A minibinder against a catechol 2,3-dioxygenase-like enzyme

The surface this binder covers is a stretch of beta strands and adjoining loops, where hydrophobic side chains lie among charged ones and some of the backbone is open to hydrogen bonding. It belongs to a catechol 2,3-dioxygenase-like lactoylglutathione lyase family enzyme from Actinomycetes. All structures and effects on binding described here are computed, and none has been measured.

The target, possibly one domain of the enzyme: MPTMRAFSHVTLTVTDLEASIAWYVQALGMRRGPDMSGTGWRRTLMLAESGVVIGLQAHDRTPDNDRFDETRVGLDHISIACKDRAEIEAWLADLDGKGVPHSSVSPEPANVATCKDPDGIVIEFFAPRST

The starting 94-residue minibinder: GENVEEKIREKFSDKPEEAQELIDELFEEFKEEGIDVDKLTEEELNEALEAMAGGGLGKILVKIMVILAPDDPEEASKAMNELLESIKEILREQ

The binder meets the target with helices 3, 4 and 5. Each mutant is made from the current lead and compared with it, beginning with the starting design.

The first mutant is S77E, in helix 5, where the serine rests against target R32 and hydrogen bonds to its backbone. The result is a large predicted loss. The calculation finds no reliable bound arrangement, so there are no new contacts to inspect. Probably a long, charged glutamate cannot replace a small hydroxyl so close to the strand.

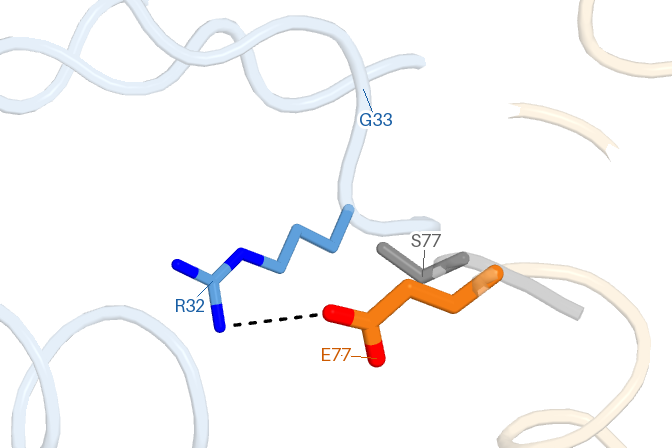
S77E beside target R32 and G33, with the old side chain gray, the new one orange and target residues blue. Throughout, dashed lines are the polar contacts of just the one model drawn; the text goes by what most predictions agree on, which may be fewer bonds.

Next, G1S alters a loop residue with no lasting target contact, and N46D alters a helix 3 residue lying against target M36. This mutant is predicted to bind better and becomes the current lead. S1 stays free of the target and D46 still lies on M36, so the contacts do not explain the gain or show which change supplies it.

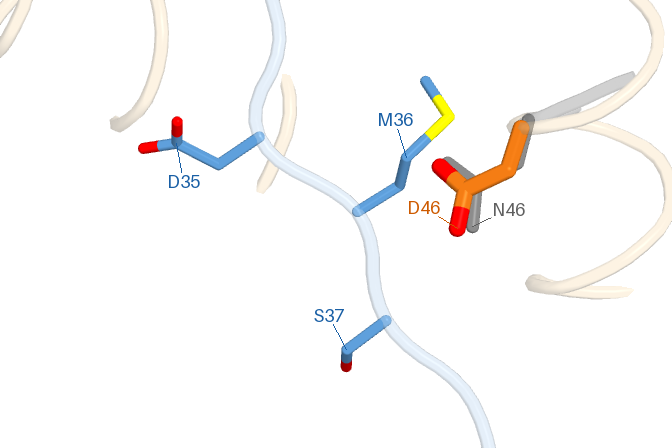
N46D with target D35, M36 and S37.

E50N and V62T come together. In helix 3, E50 forms a salt bridge with target R43, hydrogen bonds to target H9, and touches both along with target L45. In helix 4, V62 sits on target R31 and L47. Predicted binding is weaker. N50 hydrogen bonds with R43 and H9 and meets target M36, but the salt bridge is gone, while T62 only grazes the surface. Either the lost charge or the poorer hydrophobic contact could be responsible.

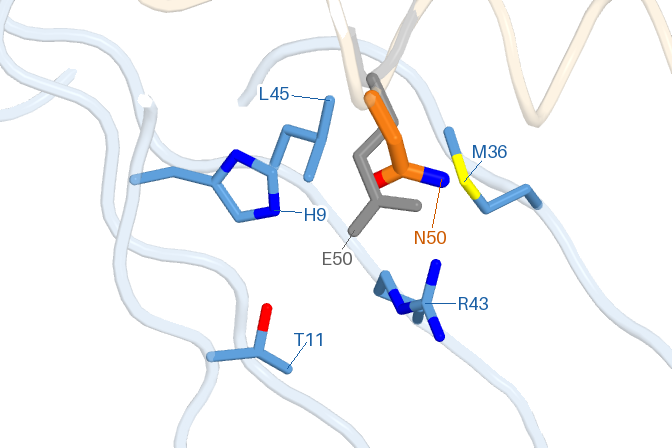
E50N among target H9, M36, R43 and L45.

E50H replaces the same salt-bridging glutamate, this time alongside N81H in helix 5, where the asparagine hydrogen bonds to the backbone of target G33 and D35 and touches target P34. The pair is strongly disfavored by the calculation. H50 meets target M36, R43 and L45, without the salt bridge or the bond to H9. H81 still bonds to G33 and D35, but no longer to the D35 backbone. Both positions give up polar interactions, and both may contribute.

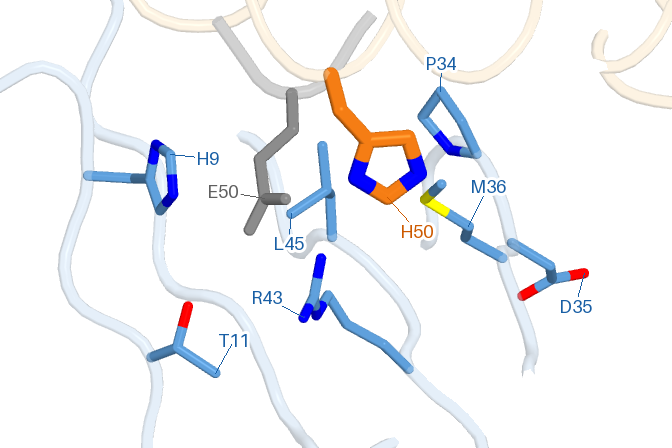
E50H with target H9, M36, R43 and L45 nearby.

D46A trims the binder side chain on target M36, while N81D turns the amide that bonds to the target strand into a carboxylate. This is expected to be a much weaker binder. A46 hardly reaches M36, D81 loses the backbone bonds and sits near the like charge of target D35, and binder S77 loses its hydrogen bond too. An aspartate side chain cannot donate hydrogen bonds as asparagine does, which together with repulsion plausibly adds to any cost of A46.

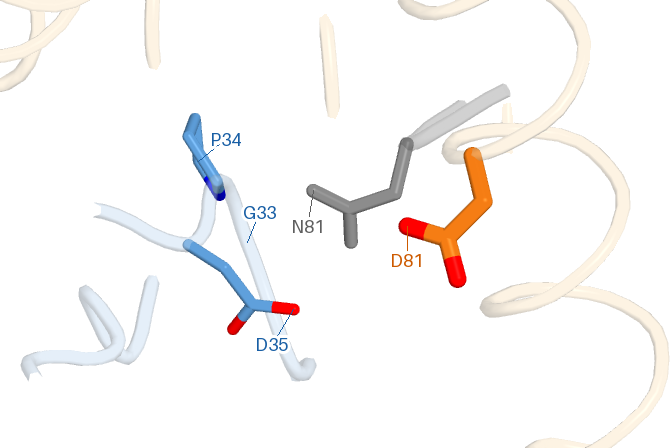
N81D facing target G33, P34 and D35.

D46N restores the original asparagine against target M36, and K59Y replaces a helix 4 lysine that brushes target E49, S50 and G51. The mutant is predicted to bind worse. N46 keeps the M36 contact, and Y59 makes no persistent contact. This fits a preference for aspartate at binder position 46, although losing the lysine near an acidic target residue could also account for it.

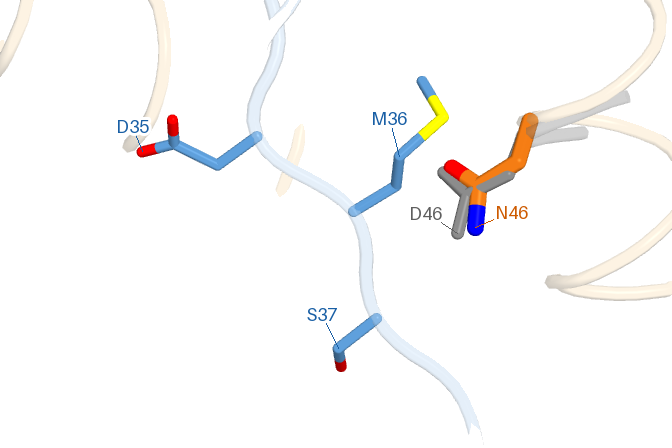
D46N next to target D35, M36 and S37.

V62I adds one carbon to the helix 4 valine that sits on target R31 and L47. It gives a predicted gain and is carried forward in the current lead. I62 keeps both partners and also reaches target E49, while binder E50 loses some packing against target R43. The likely reason is that isoleucine fills the space more fully while remaining hydrophobic and beta-branched.

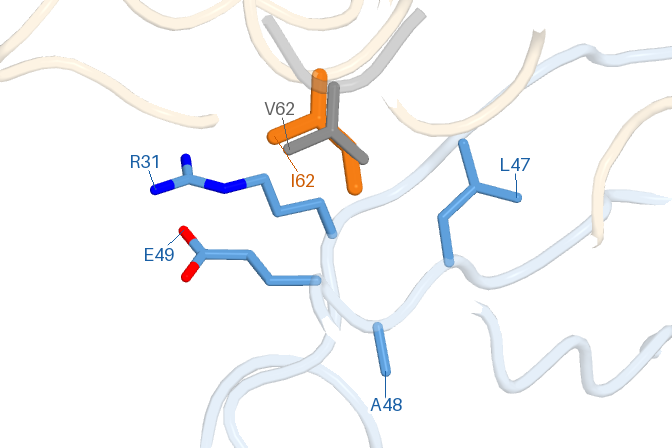
V62I against target R31, L47, A48 and E49.

L49F and K59E change two marginal contacts: L49 in helix 3 skims target P34 and L45, and binder K59 now skims only target E49. The calculation disfavors the pair. F49 just brushes target L45 and E59 has no stable partner, though binder E50 settles back against target R43. The ring seems to add little, and an acid near target E49 may be unwelcome.

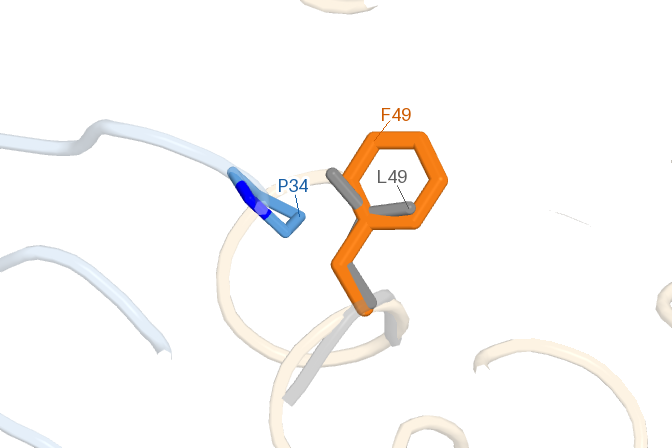
L49F near target P34.

N81Y changes only the binder asparagine that bonds to the backbone of target G33 and D35 and leans on target P34. Predicted binding is much weaker. The tyrosine finds plenty to do, hydrogen bonding to target R32, D35 and the G33 backbone, but the D35 backbone bond and the P34 contact disappear. The exact fit of a small amide to this strand appears to matter more than the new interactions.

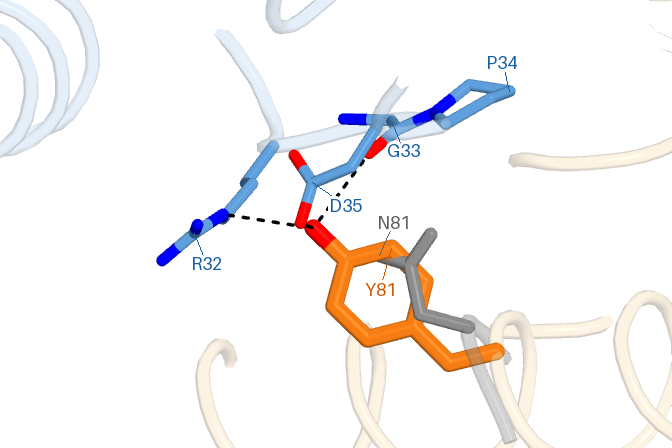
N81Y along target R32, G33, P34 and D35.

L49M replaces the binder leucine that skims target P34 and L45, and S77N replaces the serine bonded to the backbone of target R32. Together they produce a large predicted loss. M49 remains marginal. N77 bonds to the backbone of target G33 instead, binder N81 loses its own bond there, and binder M65 leaves target R31. As with glutamate, a larger residue at position 77 may disturb the fit, though here it is not tested alone.

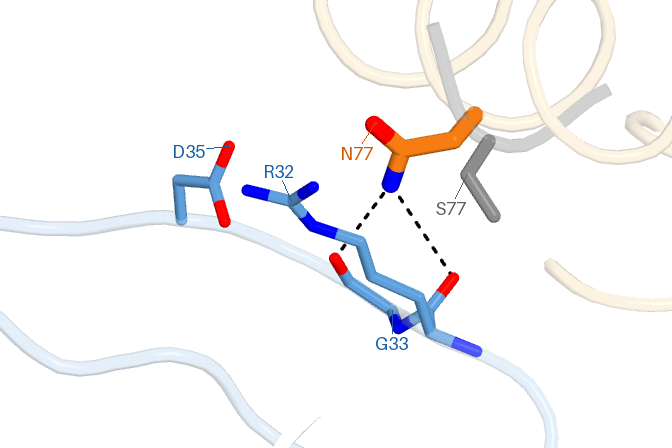
S77N with target R32, G33 and D35.

K59Y is now paired with M80Y. The lysine lightly touches target E49, and the helix 5 methionine lies across target G33 and P34. This mutant is predicted to bind far worse, and no dependable model of the complex emerges. A rigid ring may not fit where flexible methionine lies close to the strand, but K59Y has appeared in a loss before and may share the blame.

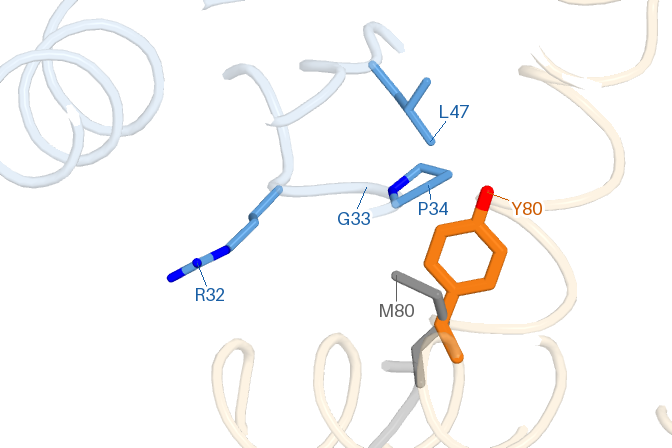
M80Y over target R32, G33, P34 and L47.

A53W puts the largest side chain where a helix 3 alanine meets target V53. The calculation strongly disfavors it. The tryptophan lands on target P34 and L47, while binder L61 loses P34 and binder I62 loses target R31 and E49. It seems to act as a wedge, making its own contacts at the expense of those from helix 4.

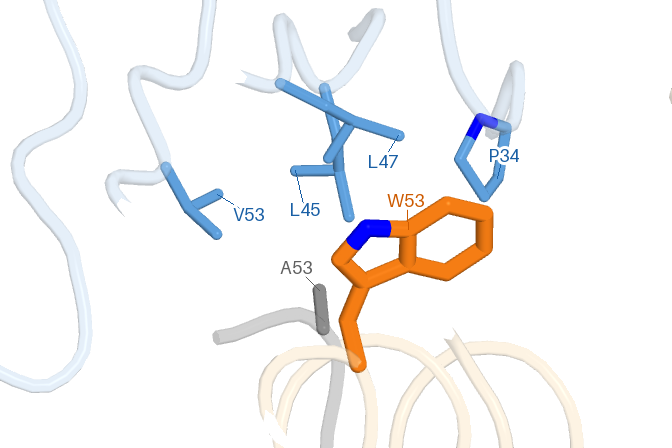
A53W among target P34, L45, L47 and V53.

A53T makes a smaller addition opposite target V53, and comes with M80Q at the methionine covering target G33 and P34. The mutant is expected to be a far weaker binder. T53 touches target V53 and L45, while binder E50 loses its contact with the latter. Q80 hydrogen bonds to the G33 backbone but leaves P34. Crowding at position 53, lost hydrophobic cover on the proline, or both could explain this.

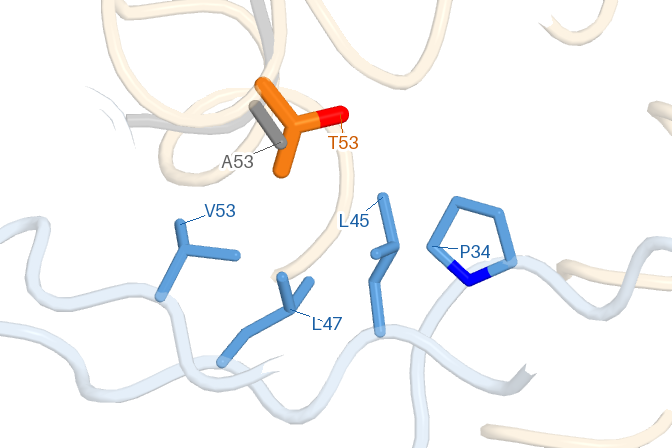
A53T facing target P34, L45, L47 and V53.

L45F in binder helix 3 and A76G in helix 5 change residues that make no sustained contact with the target. Predicted binding is stronger, and both changes join the current lead. Neither new residue engages the target, but binder L49 now rests on target P34 and binder K88 hydrogen bonds to the backbone of target D35. A small adjustment of the helices is a reasonable guess, with the credit belonging to the pair.

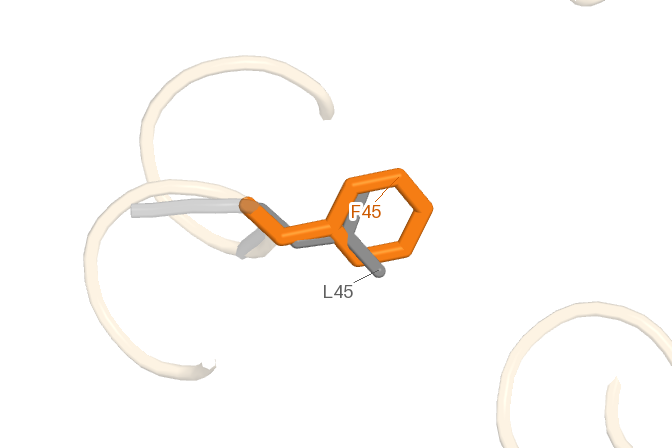
L45F in the binder, with no target residue close enough to draw.

D46M and L84F enlarge two contact residues, the aspartate on target M36 and a helix 5 leucine on target P34. The outcome is a large predicted loss. Both new side chains keep those partners, and binder E50 and L61 even gain packing, but binder K88 loses its backbone bond. The contacts hardly explain so large a drop.

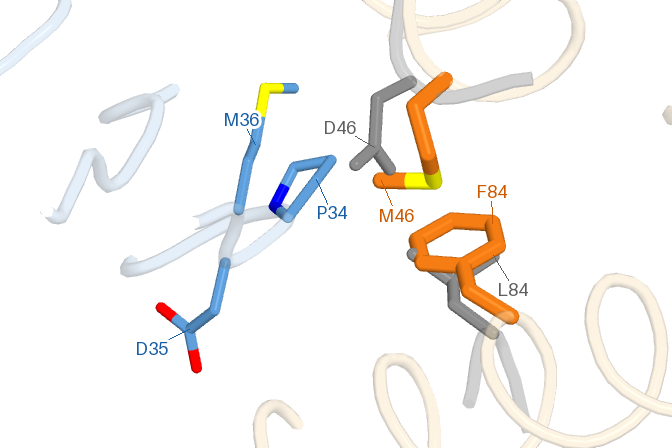
D46M and L84F around target P34, D35 and M36.

E50D shortens the binder acid that pairs with target R43 and touches target H9 and L45. Predicted binding is essentially unchanged, and the current lead keeps its glutamate. D50 gives up the packing but retains the salt bridge and makes a backbone hydrogen bond with H9. Set beside the asparagine and histidine mutants, this suggests that charge matters more than length here.

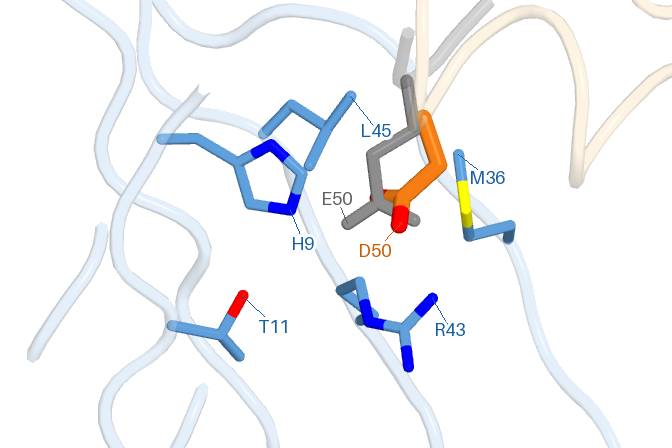
E50D beside target H9, M36, R43 and L45.

V66Q places a longer, polar side chain where a helix 4 valine just reaches target R31. The calculation shows no clear preference, so the valine stays. Q66 lies against R31 and hydrogen bonds to target E49, but such a bond at the rim may do little more than replace one to water.

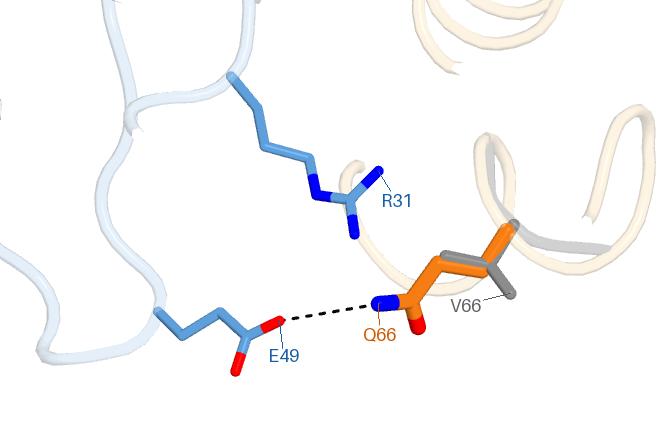
V66Q with target R31 and E49.

The best design overall carries G1S, L45F, N46D, V62I and A76G. It is predicted to bind far better than the starting design, and its interface is modelled with confidence.

Its sequence: SENVEEKIREKFSDKPEEAQELIDELFEEFKEEGIDVDKLTEEEFDEALEAMAGGGLGKILIKIMVILAPDDPEEGSKAMNELLESIKEILREQ

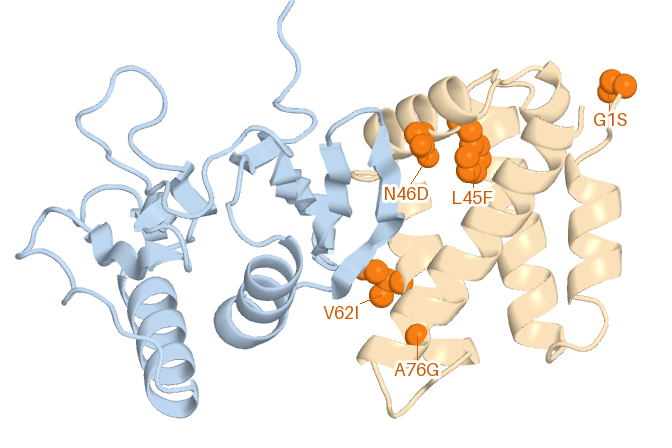
The final complex, with the target pale blue, the binder pale orange and side chains that differ from the start as orange spheres.

The predictions favor a binder that fits closely along the target strand from R32 to D35. That calls for small polar side chains able to bond to its backbone, serine at binder position 77 and asparagine at 81, with binder K88 adding a further bond. Target P34 is covered by the binder's nonaromatic hydrophobic residues L49, L61, M80 and L84. Elsewhere on the binder, the calculation favors alanine at 53 opposite target V53, isoleucine at 62 against target R31, L47 and E49, and an acid of either length at 50 to pair with target R43. Binder D46, F45 and G76 are worth keeping, though each is supported only by paired changes.

The clearest things to avoid are a longer side chain at binder position 77, a ring at 81 and bulk at 53. Paired changes also caution against an acid at 81, a neutral residue at 50, and replacing binder M80 or K59. On this surface, predicted binding benefits from modest adjustments that preserve the backbone hydrogen bonds, and new contacts alone are no sign of a gain.